Interviewer: The target is the FAD assembly factor SdhE from Caulobacter mirabilis: MDDVRLKKIRLRAWRRGFREADLLLGPFADFYCPKFTTGQLDLLEALMDEADQDIYEWFLGRTPTPPQFDNEIMALLKAFDPSTGAPRLGA

The starting binder is a nanobody: QVQLQQSGGGLVQAGGSLRLSCAASGRTEDIRFTGWFRQAPGKEREFVGGIFLKRNPATYADSVRGRFTISRDDAKATVYLQMNSLKPEDTAVYYCATDDKRLRRSPGNWLPIWGQGTQVTVSS

Co-folded model of the target and the binder:
């Protein structure tokens, strides 16, 4: 896996300028990026190109996730516990 | 702005295959995602699958995963839906849809640009 790519993705996830998104995407990227395939990283990058408020609203379920983002990355994100930095137990 | 022209479709026996095409024209460099949707009579439109045009990751609805494949030809600005192992329940009007990074999107309209639709009929 390209180490430079992973470092850039993690930086993007932590430095979004929207506190709630930083505290979700930052720990998510830290946990998953070392484990993701190239295709999963491509999907994550596509998600991170979207506006932070939209991503967070989809995560919370306040607005429906658009079909193009209703994929395995969003499923993993919704199962992630940002307070522990890991997926929720029992999933 | 981007315009979409669909082609392909028709009548096929169950178990058969069809390929649908979605050709984009205009400012095609502004496209980020092209998706396929279908609508059977009396049913709500449903997402089938799509492809992000940067790095080309694809995503699929569970009902078609493993049977349908999405690909693209950059030179023709065309996205394809290869439908294999077709079933009567795949019968629907199929639409391609895309965004344009210059157009405003909103909840309920994340893909504002739509093709004209193509009928696919799968007989038993």
């Amino acid at each position: 896996m390209d180490d430079v790519r992973l470092k850039k993705i993690r930086l993007r996830a932590w430095r979004r300028g929207f506190r709630e998104a930083d505290l979700l995407l930052g720990p998510f990227a830290d946990f998953y990026c070392p484990k993701f395939t190239t295709g999963q990283l491509d999907l994550l990058e596509a998600l991170m190109d979207e506006a932070d408020q939209d991503i967070y609203e989809w995560f919370l379920g306040r607005t429906p996730t658009p079909p193009q983002f209703d994929n395995e990355i969003m499923a993993l994100l919704k199962a992630f516990d940002p307070s522990t930095g890991a997926p929720r137990l029992g999933a | 702005q981007v315009q979409l022209q669909q082609s392909g479709g028709g009548l096929v026996q169950a178990g058969g295959s069809l390929r649908l095409s979605c050709a984009a024209s205009g400012r095609t460099e502004d496209i980020r995602f092209t998706g396929w949707f279908r609508q059977a009579p009396g049913k709500e439109r449903e997402f089938v699958g799509g492809i992000f045009l940067k790095r080309n990751p694809a995503t699929y609805a569970d009902s078609v995963r493993g049977r349908f494949t999405i690909s693209r030809d950059d030179a023709k600005a065309t996205v394809y839906l290869q439908m294999n192992s077709l079933k009567p329940e795949d019968t629907a009007v199929y639409y391609c849809a895309t965004d344009d990074k210059r157009l405003r999107r909103s909840p309920g309209n994340w893909l504002p640009i739509w093709g004209q639709g193509t009928q696919v009929t799968v007989s038993s």

Where do they meet?

Designer: All structures and effects here come from a structural model, so they are plausible but untested predictions. Numbering is sequential along each chain, with no antibody scheme.

The binder's CDR2 lies against an acidic target helix, where Phe52 covers the target's Leu43 and Ala46 and reaches across to its Gln68 and Phe69. The binder's Phe33 in CDR1 and Leu111 in CDR3 also meet Gln68. Framework Phe37 and Phe47 rest on target Pro67, and binder Trp110 on target Trp58 and Pro66. The binder's Arg32 and Arg105 form salt bridges with Glu50 in a target loop.

Interviewer: What happens if the binder takes glutamate 29 to aspartate, arginine 55 to tyrosine and glycine 108 to serine?

Designer: The modelled interaction gets much weaker. Binder Arg55 loses the charge that pairs with target Glu45, while positions 29 and 108 have no steady contacts to lose. The mutant has no reliable pose, so the cause is unclear.

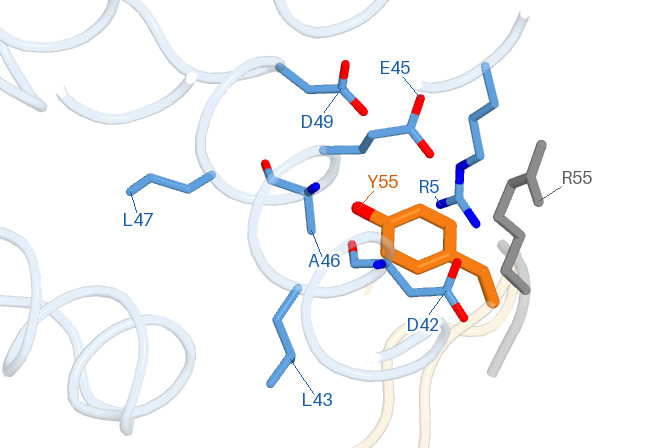
Arginine 55 to tyrosine is overlaid on the parent pose, old side chain gray and new orange, with target residues including Asp42 and Glu45 in blue. Throughout, dashed lines are the polar contacts of just the one model drawn; the text follows the consensus of the predictions, so the two can differ.

Interviewer: And arginine 32 to aspartate, arginine 55 to phenylalanine and leucine 111 to threonine?

Designer: The calculation strongly disfavors them and cannot place the binder confidently. An aspartate might repel Arg32's partner, target Glu50, but the residues meeting target Glu45 and Gln68 change too.

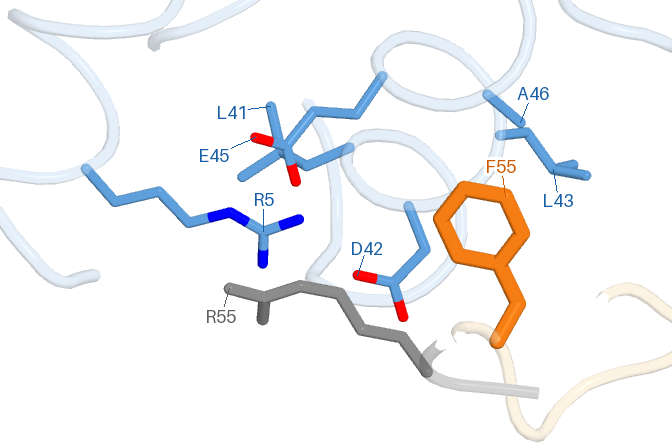
Arginine 55 to phenylalanine is overlaid on the parent pose near target Asp42 and Glu45.

Interviewer: What about phenylalanine 33 to leucine, phenylalanine 52 to tryptophan and arginine 105 to lysine?

Designer: They are predicted to diminish binding greatly, leaving no dependable pose. Each keeps its broad chemical character, so shape may matter, perhaps where both phenylalanines meet target Gln68.

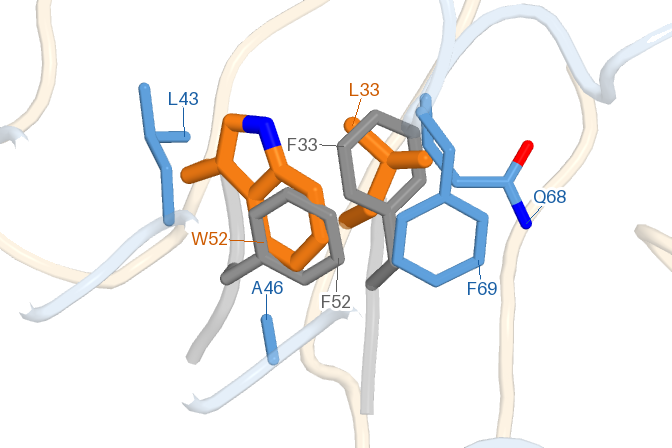
Phenylalanine 52 to tryptophan and phenylalanine 33 to leucine appear with target Leu43, Ala46, Gln68 and Phe69.

Interviewer: What does glycine 108 to serine do alone?

Designer: It makes the modelled interaction much weaker and the pose uncertain. Contacts don't explain this, since Gly108 has no steady partner; CDR3 may need a backbone shape that glycine adopts easily. This mutation could account for the first mutant's result.

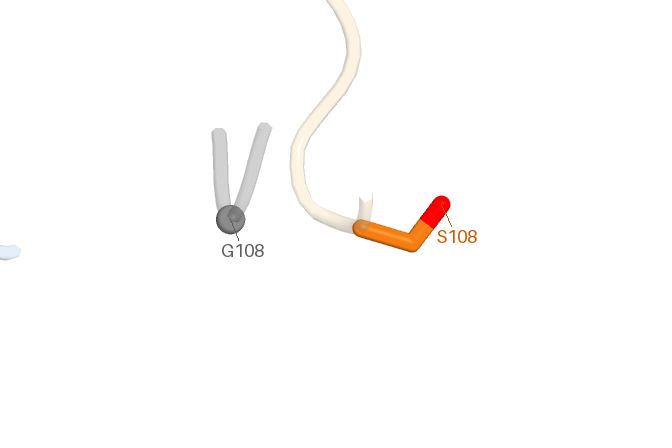
Glycine 108 to serine is overlaid on the parent pose, with no target residue close enough to draw.

Interviewer: And asparagine 56 to glycine?

Designer: Predicted binding is about the same. The glycine only grazes target Asp42. Binder Arg55 gains a salt bridge to target Asp49 and escapes the like charge of target Arg5, yet with no clear benefit, so the parent sequence stays.

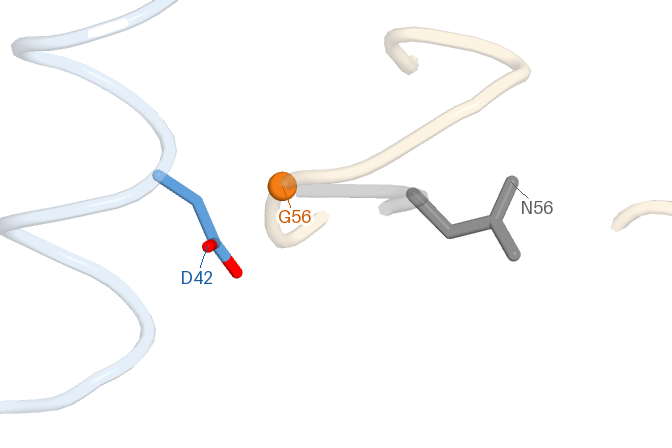
Asparagine 56 to glycine is shown beside target Asp42.

Interviewer: How about phenylalanine 33 to arginine, phenylalanine 52 to glycine and arginine 105 to asparagine?

Designer: That mutant is heavily disfavored by the calculation, and its placement is unresolved. Losing the ring against target Leu43 and Phe69 plausibly leaves a gap, though the other mutations also remove groups that meet target Gln68 and Glu50.

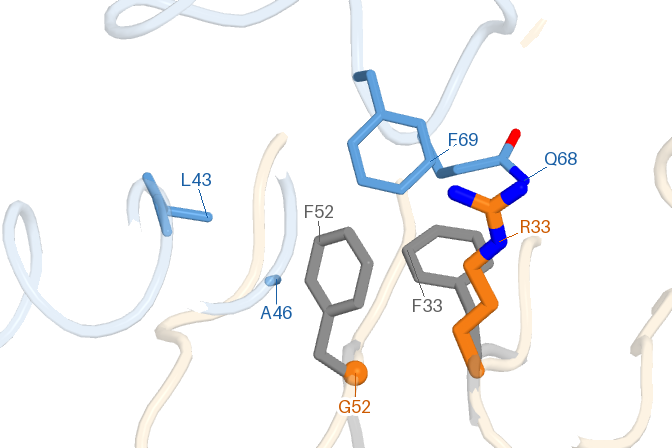
Phenylalanine 33 to arginine and phenylalanine 52 to glycine are overlaid on the parent pose near target Leu43, Ala46, Gln68 and Phe69.

Interviewer: And arginine 55 to tyrosine, asparagine 109 to glycine and leucine 111 to phenylalanine?

Designer: The modelled interaction gets stronger, and this becomes the parent sequence. Binder Phe111 reaches target Pro67 as well as Gln68, and aromatic rings generally sit well on proline. Tyr55 stays against target Asp42, giving up both the Glu45 salt bridge and the repulsion from Arg5. Gly109, like the asparagine, has no steady contact, and binder Arg105 loses target Glu50. No single mutation can take the credit.

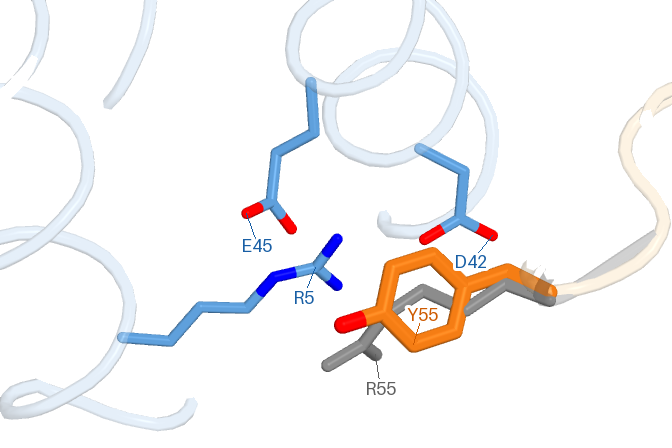
Arginine 55 to tyrosine is shown with target Arg5, Asp42 and Glu45.

Interviewer: What of phenylalanine 33 to leucine, phenylalanine 52 to threonine and tryptophan 110 to tyrosine?

Designer: Together they are predicted to diminish binding sharply. No trustworthy pose emerges, but all three side chains shrink, probably covering less of the target's Gln68, Leu43 and Trp58, respectively.

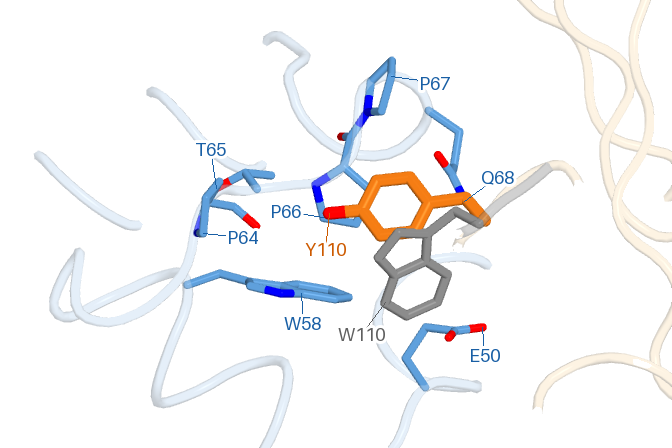
Tryptophan 110 to tyrosine is overlaid on the parent pose near target Trp58, Pro66 and Pro67.

Interviewer: And proline 57 to isoleucine?

Designer: It is predicted to boost binding greatly and joins the parent sequence. In CDR2, Ile57 keeps the proline's contacts with target Asp42 and Leu43 and adds Gly39. Nearby, binder Tyr55 settles against target Glu45 and Ala46 and hydrogen bonds to Asp49. The branched side chain may fill the space over Gly39, while removing proline may let the loop fit the helix better.

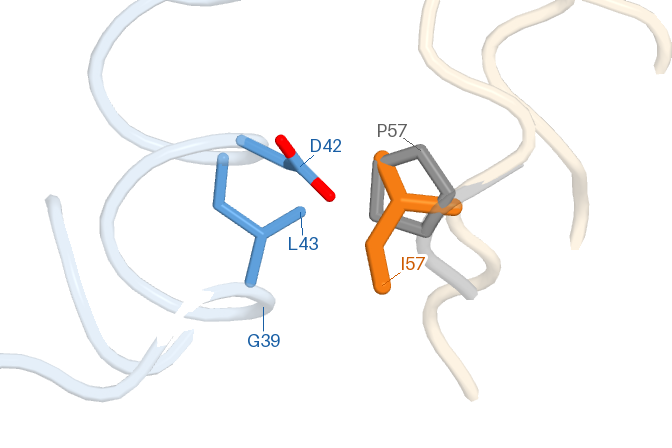
Proline 57 to isoleucine is shown with target Gly39, Asp42 and Leu43.

Interviewer: How does phenylalanine 52 to tryptophan fare alone?

Designer: The calculation strongly disfavors it. Trp52 touches the same target residues and adds a hydrogen bond to the Gln68 backbone, but the pose shifts. Binder Lys54 loses its salt bridge with target Asp49, and Tyr55 its packing against target Glu45 and Ala46. The larger ring seems to fit at its neighbors' expense.

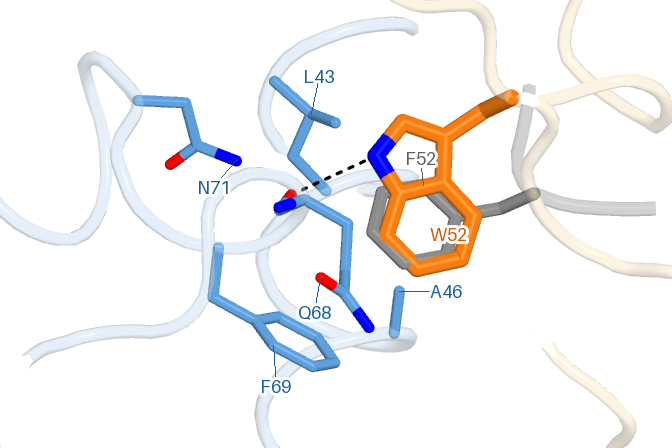
Phenylalanine 52 to tryptophan appears among target Leu43, Ala46, Gln68 and Phe69.

Interviewer: What about arginine 32 to aspartate, glycine 109 to aspartate and phenylalanine 111 to threonine?

Designer: The modelled interaction gets far weaker, with no convincing pose. Added negative charge probably suits this acidic site poorly, although losing the ring on target Pro67 could also be responsible.

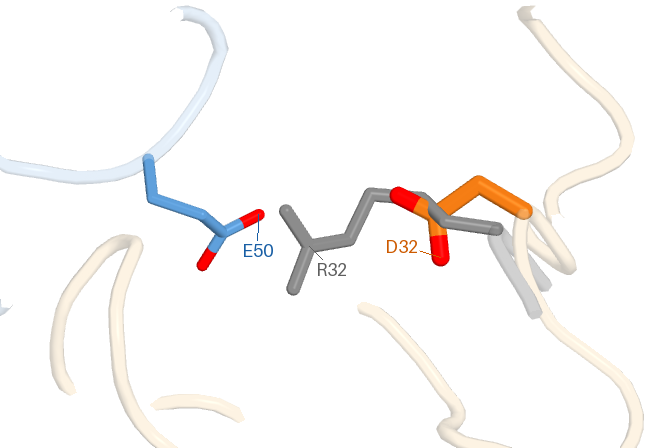
Arginine 32 to aspartate is overlaid on the parent pose beside target Glu50.

Interviewer: And arginine 32 to threonine, phenylalanine 33 to tyrosine and arginine 105 to lysine?

Designer: The calculation has no clear preference, so the parent sequence stands. Arg32's salt bridge to target Glu50 disappears, as does the one Arg105 now makes with target Asp54. Tyr33 still rests on target Gln68, which gains a hydrogen bond from binder Asp99. Either those bridges contribute little or the other changes compensate.

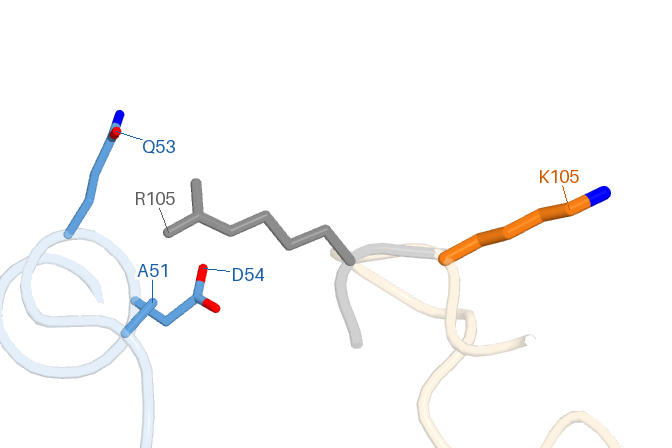
Arginine 105 to lysine is shown near target Ala51, Gln53 and Asp54.

Interviewer: What follows from phenylalanine 111 to isoleucine?

Designer: A weaker modelled interaction. Ile111 holds neither Pro67 nor Gln68 on the target, the pose shifts, and binder Trp110 trades target Trp58 for Pro67. Hydrophobicity alone apparently cannot replace the ring's reach and flat face.

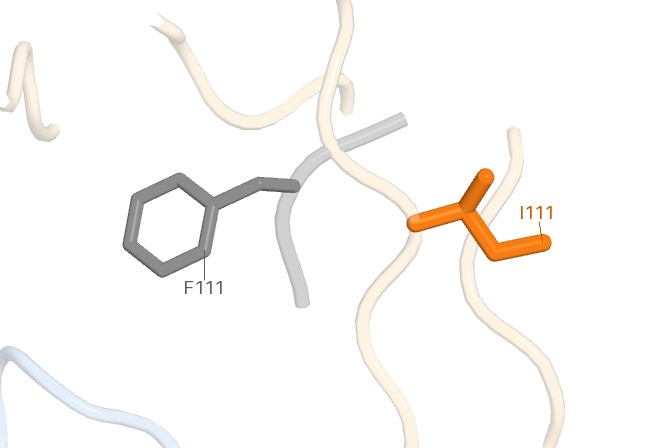
Phenylalanine 111 to isoleucine is shown with the old binder laid onto the new pose and no target residue close enough to draw.

Interviewer: And phenylalanine 33 to valine?

Designer: It is disfavored by the calculation. Val33 still touches target Gln68, and binder Phe47 and Thr59 join it there, so the contacts don't explain the loss. A ring may simply cover the glutamine better.

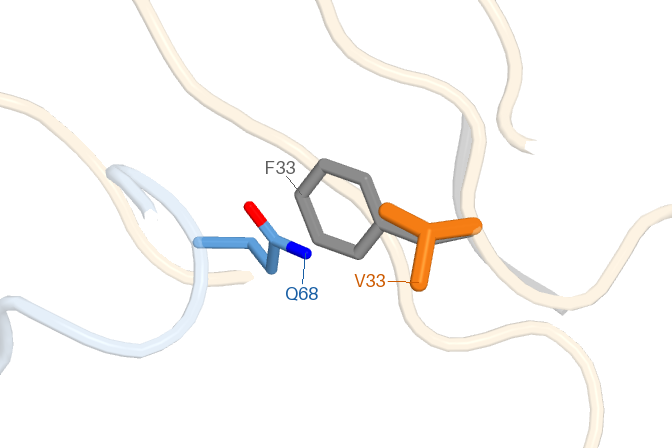
Phenylalanine 33 to valine appears beside target Gln68.

Interviewer: How about tyrosine 55 to phenylalanine?

Designer: That is predicted to diminish binding. The ring still lies on target Asp42, Glu45 and Ala46, but the hydrogen bonds to Asp49 and the Glu45 backbone vanish. Only the hydroxyl differs, which suggests those bonds matter.

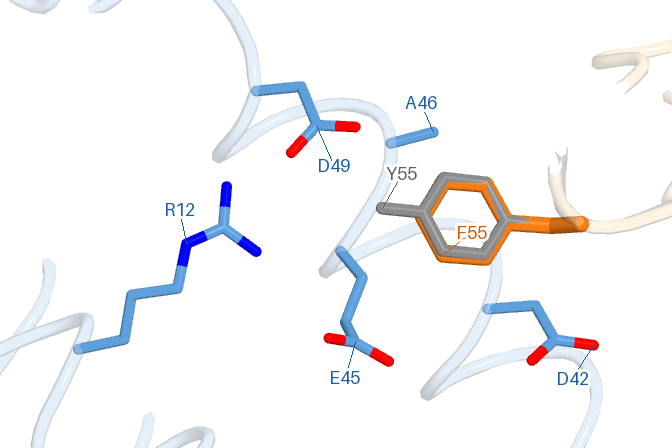
Tyrosine 55 to phenylalanine is shown with target Asp42, Glu45, Ala46 and Asp49.

Interviewer: And glutamate 29 to aspartate, tyrosine 55 to histidine and phenylalanine 111 to leucine?

Designer: The modelled interaction gets weaker. His55 keeps a hydrogen bond to target Asp49 but loses Asp42 and the bond to the Glu45 backbone. Leu111 leaves target Pro67 and merely brushes Gln68, while position 29 still has no steady partner. Either set of losses could contribute.

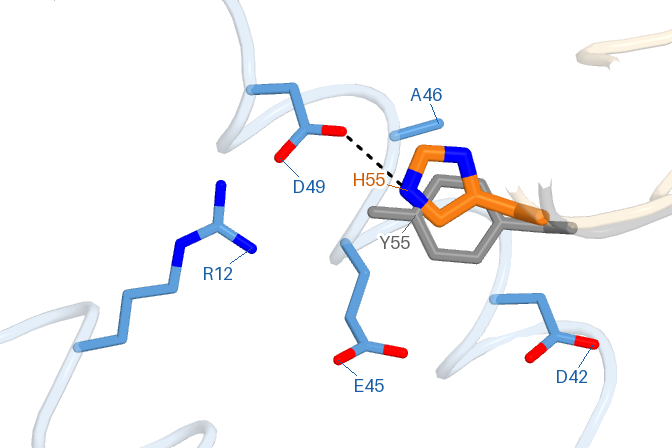
Tyrosine 55 to histidine appears with target Asp42, Glu45, Ala46 and Asp49.

Interviewer: What of phenylalanine 33 to leucine, tyrosine 55 to valine and arginine 104 to tyrosine?

Designer: The calculation disfavors them heavily and yields no reliable pose. Valine lacks the tyrosine's reach and hydroxyl, and Leu33 removes a ring from target Gln68. Arg104 in CDR3 has no steady contact, but its role cannot be separated out.

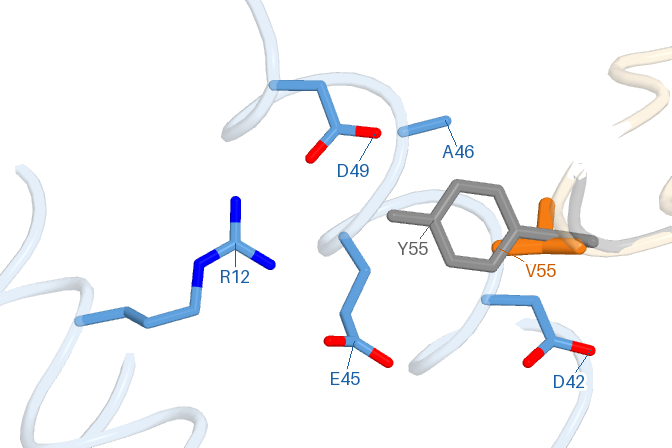
Tyrosine 55 to valine is overlaid on the parent pose near target Asp42, Glu45, Ala46 and Asp49.

Interviewer: And tyrosine 55 to leucine?

Designer: It is predicted to diminish binding greatly. Leu55 touches target Glu45 and Ala46 but loses Asp42, Asp49 and the hydrogen bonds. Binder Phe52 and Ile57 also lose target Leu43, suggesting that a ring at 55 helps seat the whole loop.

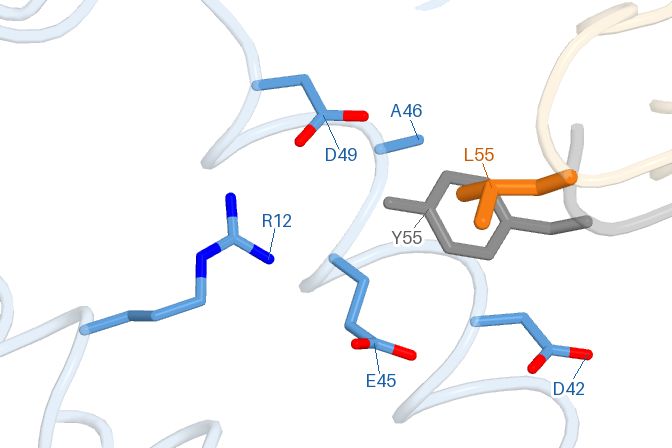
Tyrosine 55 to leucine is shown with target Asp42, Glu45, Ala46 and Asp49.

Interviewer: Which design comes out best overall?

Designer: The one carrying arginine 55 to tyrosine, proline 57 to isoleucine, asparagine 109 to glycine and leucine 111 to phenylalanine. Its modelled interaction is far stronger than the starting design's, and its interface is confidently predicted.

Its sequence is: QVQLQQSGGGLVQAGGSLRLSCAASGRTEDIRFTGWFRQAPGKEREFVGGIFLKYNIATYADSVRGRFTISRDDAKATVYLQMNSLKPEDTAVYYCATDDKRLRRSPGGWFPIWGQGTQVTVSS

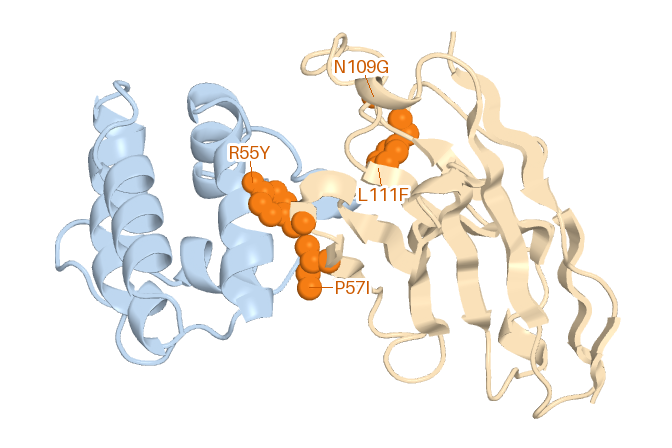
The whole complex shows the target in pale blue and the binder in pale orange, with side chains that differ from the start as orange spheres.

Interviewer: What does this target want from a binder?

Designer: The predictions favor close packing on two neighboring patches. Along the target helix from Gly39 to Asp49, they favor isoleucine at binder position 57, phenylalanine at 52, and tyrosine at 55, whose ring lies on the helix while its hydroxyl hydrogen bonds. Around the target's Pro66, Pro67 and Gln68, they favor aromatic rings at binder positions 33 and 111. The binder's Phe37, Phe47 and Trp110 complete that patch, though no mutant isolates their contributions.

The binder's Arg32, Lys54 and Arg105 pair with target Glu50, Asp49 and Asp54, respectively, but both arginines appear replaceable in at least one combination. The calculation disfavors tryptophan at 52, serine at 108, loss of the hydroxyl at 55, and aliphatic replacements for the rings at 33, 55 and 111. Added negative charge also looks unfavorable, though that evidence comes only from combined mutations.